Nanobody mutations against a halobacterial output domain

The binder covers a stretch of the target where short helices meet the edge of a β-sheet, a surface that mixes acidic and hydrophobic side chains. The target is a halobacterial output domain-containing protein from an unclassified Haladaptatus, and the binder is a 118-residue nanobody. Nothing here is measured in a lab: every structure and every outcome is a computed prediction.

Target sequence: MSQDSDGHGPILNEANHGDGRISETVIDAITEVVEDSSTEIEPLYESIDPDALEDLFDRRPGKDVPTRVEFRHEEFSIAVEENGRVVIYDAR

Starting nanobody: EVQLQESGGGLVQAGGSLRLSCAASGSTSNIRSMGWYRQAPGKQREVVAVIPRGGNGLYVDSVKGRFTISRDNAKNTVYLQMNSLKPEDTAVYYCNVRFRDRRGAQEWGKGTLVTVSS

Predicted structure:
Amino acid sequence: MSQDSDGHGPILNEANHGDGRISETVIDAITEVVEDSSTEIEPLYESIDPDALEDLFDRRPGKDVPTRVEFRHEEFSIAVEENGRVVIYDAR
Amino acid sequence: EVQLQESGGGLVQAGGSLRLSCAASGSTSNIRSMGWYRQAPGKQREVVAVIPRGGNGLYVDSVKGRFTISRDNAKNTVYLQMNSLKPEDTAVYYCNVRFRDRRGAQEWGKGTLVTVSS
């Protein structure tokens, strides 16, 4: 069970990546937040290695996956959780 | 084409420290991330730590707080500072690079053995 840490801004969006790619889910969730603005978003690989993130959460029998990985991307803080949940926080 | 040269492996007692280095040479301008994977005997290769050109290091939970990844972009070199080593850290550590402009493209080093004795 993961717990949001104090010091985050409000949740701006959340999603579940299911059996899809985590990086795509993160990008889609951020895009929904900025959809009605002219905000330009840097590619995710500037902030984290998206393939390594996939490798960390690659579910296999007997392999532990992280409870939660958190990273910053521009004005957002992004959490990826063991249960597949992706959360976008305002980190401005 | 990129060539990777690891160094810094060896035998160390539990609680000790080692620093791994991996220097990339060749066509290095397209490297987007550098990092370390490891493979213990009888286990599959697993990610240890990876870092993009700038931004966040990503770590497997078992090494958080003990290992620190860093890179020197001018030297195209990635480092792994390994502190408070445990016998379960014993593995061959492989340098890995991933490329910006080719999906899934990566290169691997030959590996450097780290042995942690109790």

Numbering runs sequentially along each chain, with no antibody scheme. Every mutation is in the binder, and each step is made on and compared with the current lead, initially the starting nanobody.

1. Binder Gly55, in CDR2, has no steady contact with the target. Does Gly55→Glu damage the interface? Yes, predicted binding suffers, and the starting design stays. The variant has no reliable docking position, so contacts cannot explain the result. Possibly the new acid is unwelcome near target Glu46, or the loop needs glycine's flexibility.

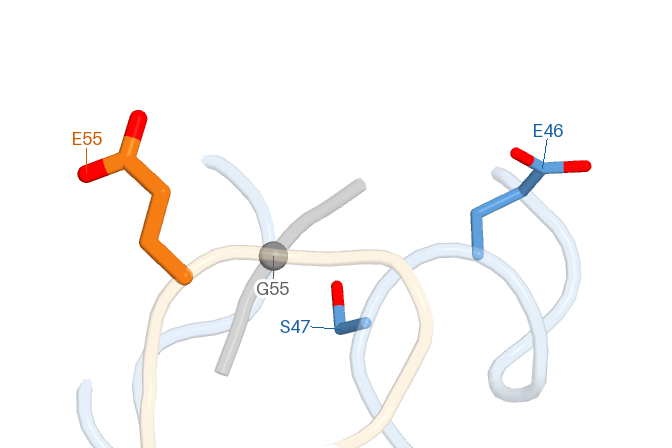
Gly55→Glu near target Glu46 and Ser47, with the old side chain gray, the new one orange and target residues blue. Throughout, dashed lines are the polar contacts of just the one model drawn; the text counts only contacts that most of the models share.

2. Binder Arg98, in CDR3, forms salt bridges with target Asp49 and Asp55 and rests against Asp51. Is the effect of Arg98→Tyr on predicted affinity positive, negative or null? Positive, and this variant becomes the current lead. The tyrosine packs against target Ala52 and Asp55 and hydrogen-bonds to the latter. The binder shifts: its Tyr37 and Val47 leave target Asp55, its Arg32 meets target Asp49, and its Gln44 reaches target Gly62 and Lys63. A ring that covers the helix while supplying a hydrogen bond may be worth more than salt bridges, which compete with water.

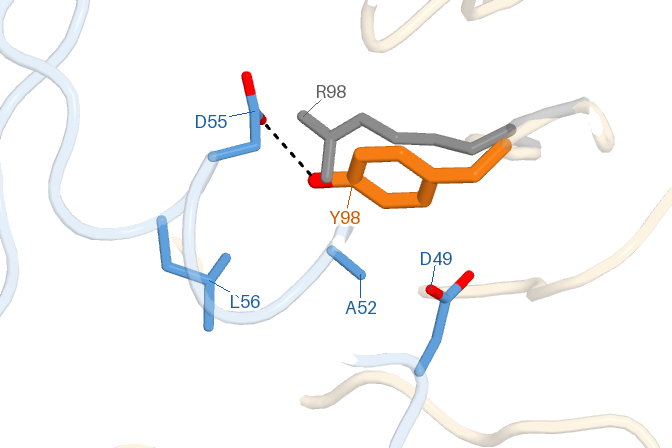
Arg98→Tyr with target Asp49, Ala52, Asp55 and Leu56.

3. Binder Ser33, in CDR1, hydrogen-bonds to target Asp49. In CDR2, Val50 grazes target Ile48, Ala52 and Leu56, while Pro52 sits against target Ser47 and Ile48. Does Ser33→Gly + Val50→Thr + Pro52→Phe show enhanced affinity over the current lead? No, predicted affinity is greatly diminished, and the mutations are dropped. No convincing complex emerges. Losing a hydrogen bond, putting a hydroxyl by a hydrophobic patch and forcing in a large ring could each contribute, but they cannot be separated here.

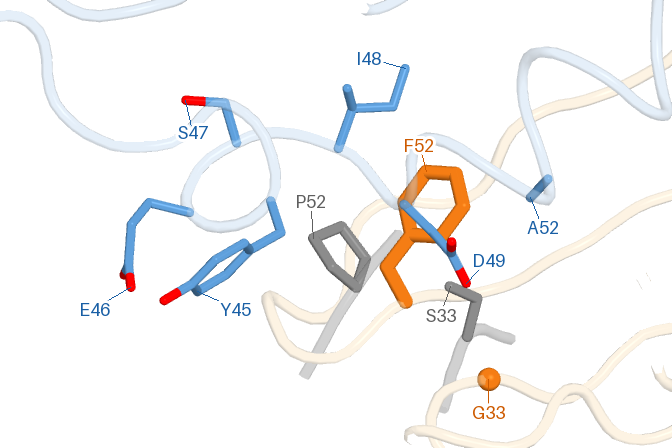
Pro52→Phe and Ser33→Gly beside target Ser47, Ile48 and Asp49.

4. Binder Pro52 still rests on target Ser47 and Ile48. Is Pro52→Ala alone predicted to improve on the current lead? No, it is a step backward, and proline stays. Alanine touches the same two residues, but the binder moves. Its Arg32 trades packing on target Asp49 for Tyr45, its Gln44 leaves target Gly62 and Lys63 for Arg60, and its Val50 settles against target Ala52. In this design, proline's rigidity may help hold the more favorable orientation.

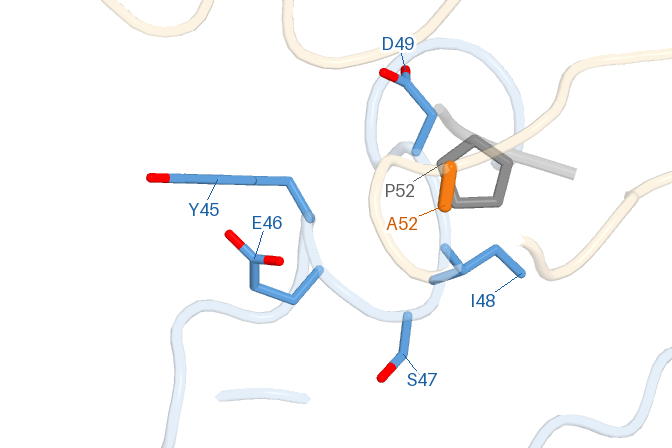
Pro52→Ala beside target Ser47, Ile48 and Asp49.

5. Binder Tyr98 lies on target Ala52 and Asp55, with a hydrogen bond to the aspartate. Is Tyr98→Val worth making? Probably not: binding is predicted to fall sharply, so tyrosine is kept. The variant finds no dependable placement. Valine is hydrophobic but short and has no hydroxyl, so it presumably supplies neither the reach nor the hydrogen bond.

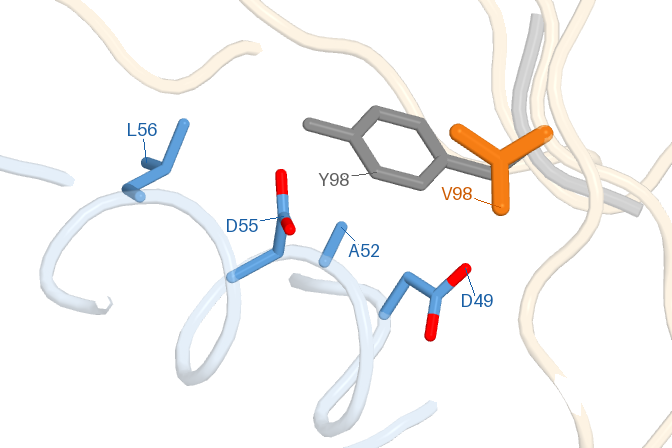
Tyr98→Val with target Asp49, Ala52, Asp55 and Leu56.

6. Binder Val50 only brushes target Ile48, Ala52 and Leu56. True or false: Val50→Met would outperform the current lead in predicted binding. True, and it is carried forward alongside Tyr98. Methionine packs against all three residues. Its longer, flexible side chain seems to fill a hydrophobic gap that valine leaves open.

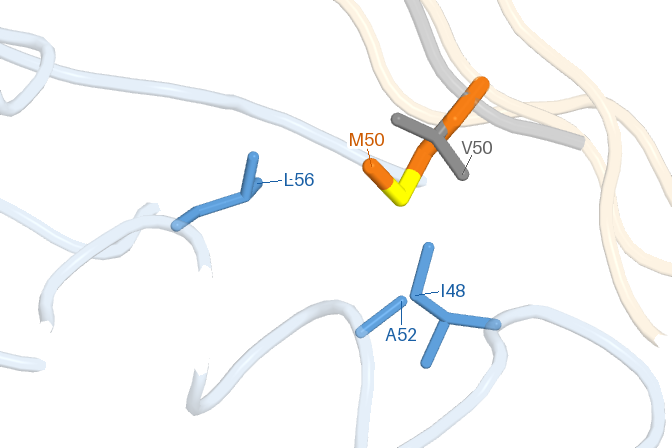
Val50→Met facing target Ile48, Ala52 and Leu56.

7. In the current lead, binder Arg32 of CDR1 lies against target Asp49 and forms salt bridges with both it and Asp51. Does Arg32→Ala harm the interface? Yes, modelled binding suffers badly, and arginine stays. The variant cannot be placed with confidence. A methyl group cannot pair with either aspartate, which suggests that the long, positive side chain is an anchor.

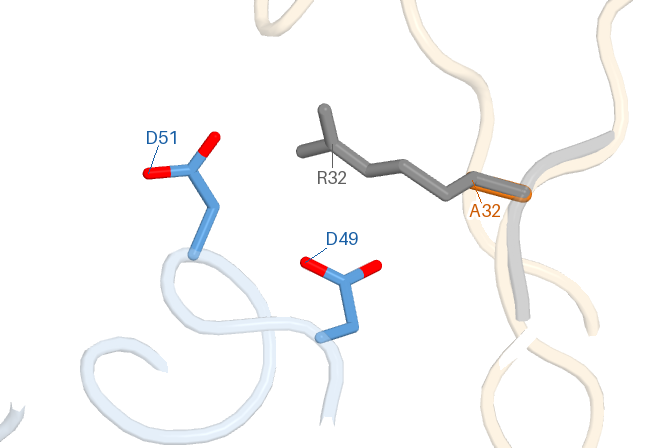
Arg32→Ala with target Asp49 and Asp51.

8. In the binder's CDR3, Tyr98 covers target Ala52 and Asp55, both Tyr98 and Gln106 hydrogen-bond to that aspartate, and Arg102 has no steady partner. Is the expected effect of Tyr98→Arg + Arg102→Glu + Gln106→Gly on affinity positive, negative or null? Strongly negative, so the current lead stands. No trustworthy arrangement is found. The set replaces both hydrogen-bond partners of target Asp55 and adds an acid to a binder facing an acidic surface, but no single mutation can be blamed.

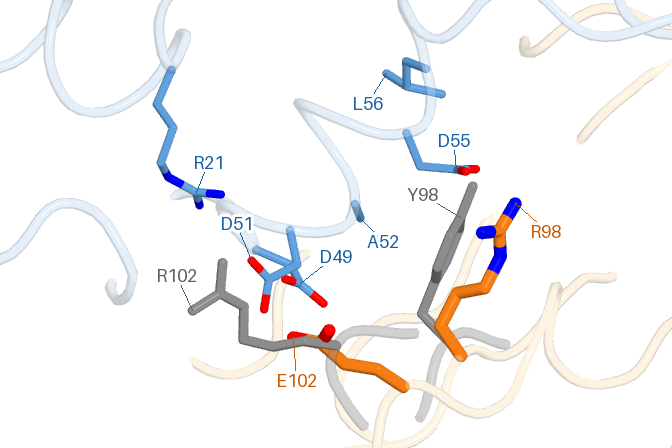
Tyr98→Arg and Arg102→Glu with target residues including Asp49, Asp51, Ala52 and Asp55.

9. Binder Met50 packs against target Ile48, Ala52 and Leu56, while binder Tyr98 and Gln106 hold target Asp55. Does Met50→Val + Tyr98→Arg + Gln106→Gly enhance predicted affinity? No, it is much diminished, and the set is discarded. Valine reaches only target Ala52, glycine has no steady contact, and arginine bridges to target Asp49 and Asp55. The binder shifts, and its Arg32 abandons target Asp49 and Asp51 for Glu46. New hydrogen bonds from binder Ser33 and Tyr37 apparently do not offset the combined losses.

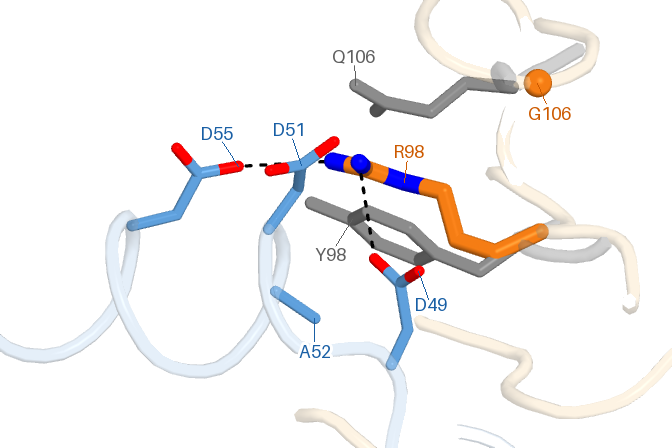
Tyr98→Arg and Gln106→Gly with target Asp49, Asp51, Ala52 and Asp55.

10. Binder Leu58, in CDR2, nestles among target Ile48, Leu56, Val69 and Phe71, where the helices meet the sheet. Is Leu58→Phe predicted to be an improvement? No, it is a large step backward, and leucine remains. No credible complex is obtained. Phenylalanine suits the pocket's hydrophobic character, but its rigid ring is probably too large or the wrong shape.

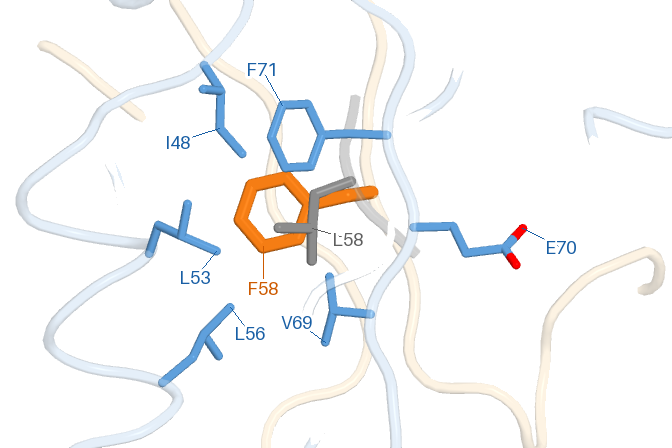
Leu58→Phe among target Ile48, Leu56, Val69 and Phe71.

11. Binder Gly57, also in CDR2, skims target Glu70, Phe71 and Arg72 on the sheet. Is Gly57→Asp worth trying? Probably not: a steep fall in binding is predicted, so glycine stays. The docking becomes uncertain, leaving no contacts to interpret. The backbone may need glycine here, and repulsion from target Glu70 could add to the cost.

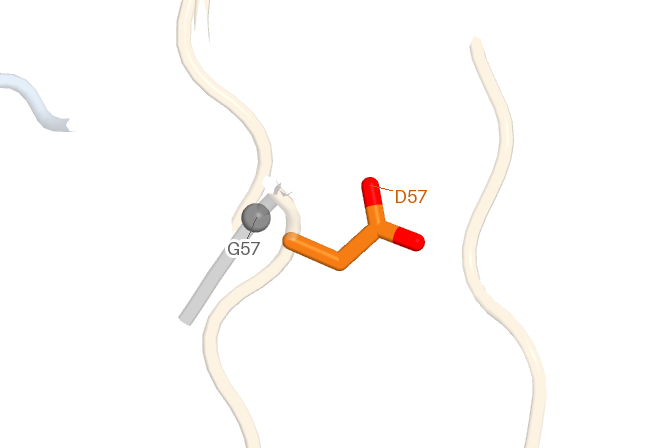
Gly57→Asp, with no target residue close enough to be drawn.

12. Binder Arg102, in CDR3, makes no lasting contact with the target. True or false: Arg102→Leu would beat the current lead in modelled binding. False, the two roughly tie, and the mutation is not kept. Leucine finds no partner either, so this side chain probably lies outside the interface.

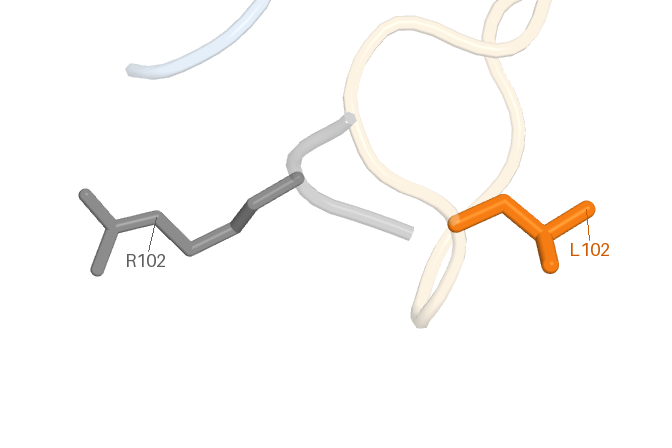
Arg102→Leu, with no target residue near enough to be drawn.

13. Binder Tyr98 packs on target Ala52 and Asp55 and hydrogen-bonds to the latter. Does Tyr98→Arg on its own damage the interface, now that binder Met50 is present? Yes, predicted binding suffers heavily, and tyrosine is retained. Arginine bridges to target Asp51 and Asp55 but does not cover Ala52. The binder shifts, losing the packing of its Arg32 on target Asp49 and of its Gln44 on target Gly62 and Lys63. Much of step 2 is undone, suggesting that matching charges cannot replace the ring's fit.

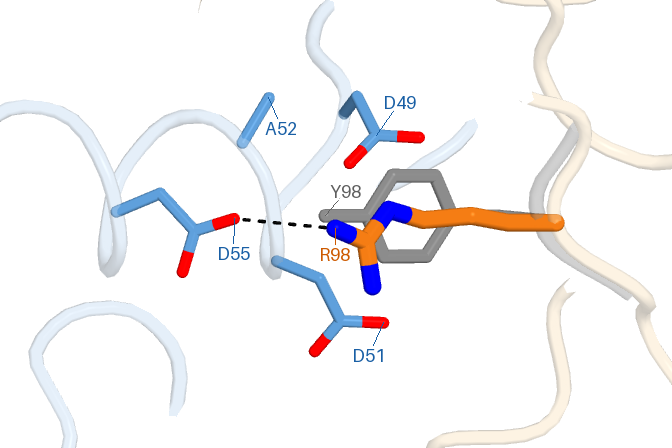
Tyr98→Arg with target Asp49, Asp51, Ala52 and Asp55.

14. Binder Pro52 contacts target Ser47 and Ile48, while binder Arg102 and Arg103 have no steady partners. Is the computed effect of Pro52→Ala + Arg102→Gln + Arg103→Pro on affinity positive, negative or null? Positive, and all three enter the current lead. Alanine packs on target Ile48, glutamine remains free, and proline just grazes target Asp51. These contacts do not explain the gain. The new proline might stiffen CDR3, or binder Met50 might make alanine more tolerable than in step 4, but no mutation can take the credit alone.

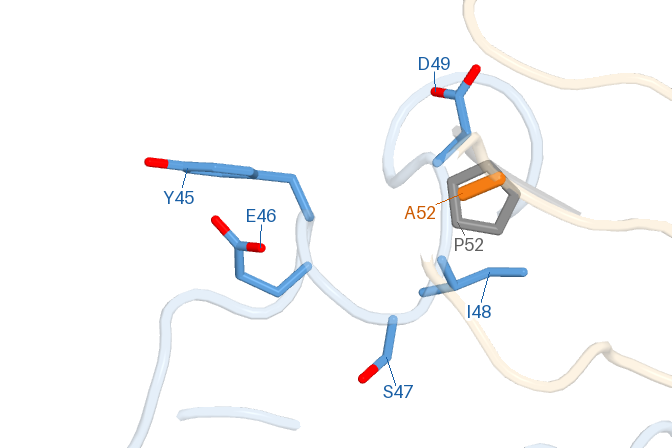
Pro52→Ala beside target Ser47, Ile48 and Asp49.

15. With CDR3 altered, binder Tyr98 keeps its packing on target Ala52 and Asp55 and its hydrogen bond. Does Tyr98→Val enhance affinity in this setting? No, predicted affinity drops steeply, and the current lead is unchanged. Valine makes no steady contact. Binder Arg32 also loses its salt bridge to target Asp51, and binder Gln106 its hydrogen bond to target Asp55, although binder Asn56 gains a backbone bond to target Ser47. Tyrosine thus appears to support neighboring contacts as well as its own.

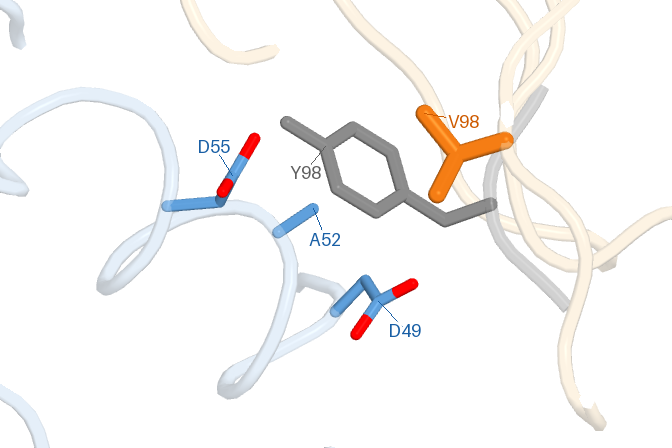
Tyr98→Val with target Asp49, Ala52 and Asp55.

16. Binder Met50 now packs on target Ala52 and Leu56. Binder Gly55 brushes target Glu46 and Ser47, and binder Gly57 skims target Glu70, Phe71 and Arg72. Is Met50→Val + Gly55→Asp + Gly57→Pro predicted to improve on the current lead? No, it is a long step backward and is set aside. Valine touches only target Ala52, and the other two make no steady contact. The binder shifts, gaining contacts with target Pro66, Thr67 and Arg68 but losing packing on Asp49, Gly62 and Lys63. The damage cannot be apportioned, though it agrees with the separate results at these positions in steps 1, 6 and 11.

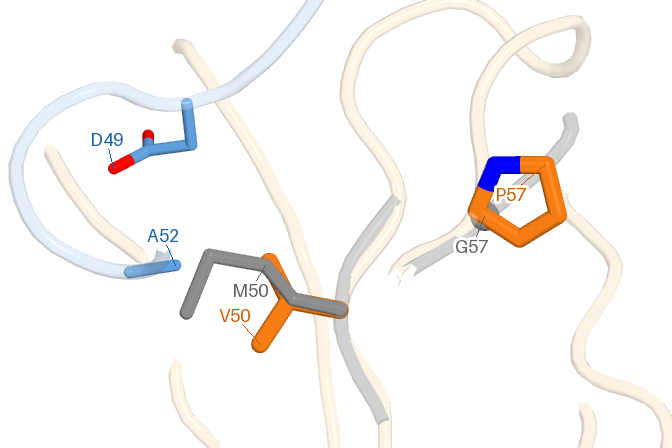
Met50→Val and Gly57→Pro with target Asp49 and Ala52.

The best design is the one from step 14, carrying Val50→Met + Pro52→Ala + Arg98→Tyr + Arg102→Gln + Arg103→Pro. Its interface is confidently modelled, and it is predicted to bind far better than the starting nanobody.

Final nanobody: EVQLQESGGGLVQAGGSLRLSCAASGSTSNIRSMGWYRQAPGKQREVVAMIARGGNGLYVDSVKGRFTISRDNAKNTVYLQMNSLKPEDTAVYYCNVYFRDQPGAQEWGKGTLVTVSS

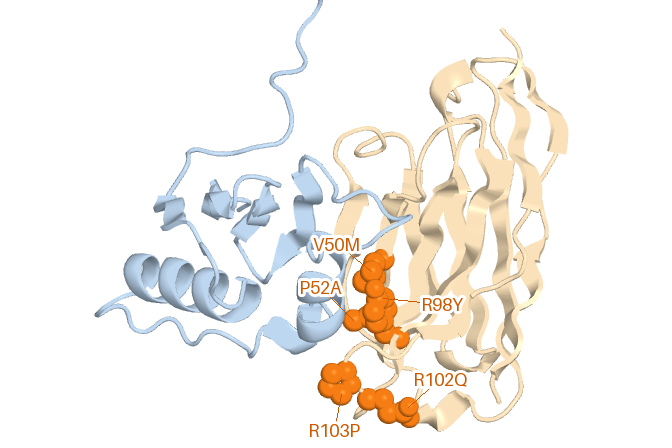
The final complex, with the target pale blue, the binder pale orange and the side chains that differ from the start as orange spheres.

The predictions favor a binder that pairs the target's aspartates with polar partners and fits closely against the hydrophobic patch beside them. At binder position 98 they favor tyrosine, which covers target Ala52 and shares Asp55 with binder Gln106. Position 32 suits a long, positive side chain for target Asp49 and Asp51, with binder Ser33 also bonding to Asp49. The hydrophobic patch suits a flexible methionine at binder position 50 and a leucine at 58.

Other contacts in the final model are untested by mutation. Binder Gln44 and Arg45 hold the target loop from Gly62 to Asp64, and binder Val47 packs on target Leu56 and Pro66. Binder Tyr59 and Asp61 make backbone bonds to the sheet's edge, while binder Asp61 and Lys64 form salt bridges with target Arg68 and Glu70, respectively.

Binder position 102 appears tolerant, and the choice at 52 seems to depend on the rest of the design. The predictions argue against arginine or valine at binder position 98, stripping the side chain at 32, shortening it at 50, an aromatic ring at 58, and acidic replacements for the glycines at 55 and 57.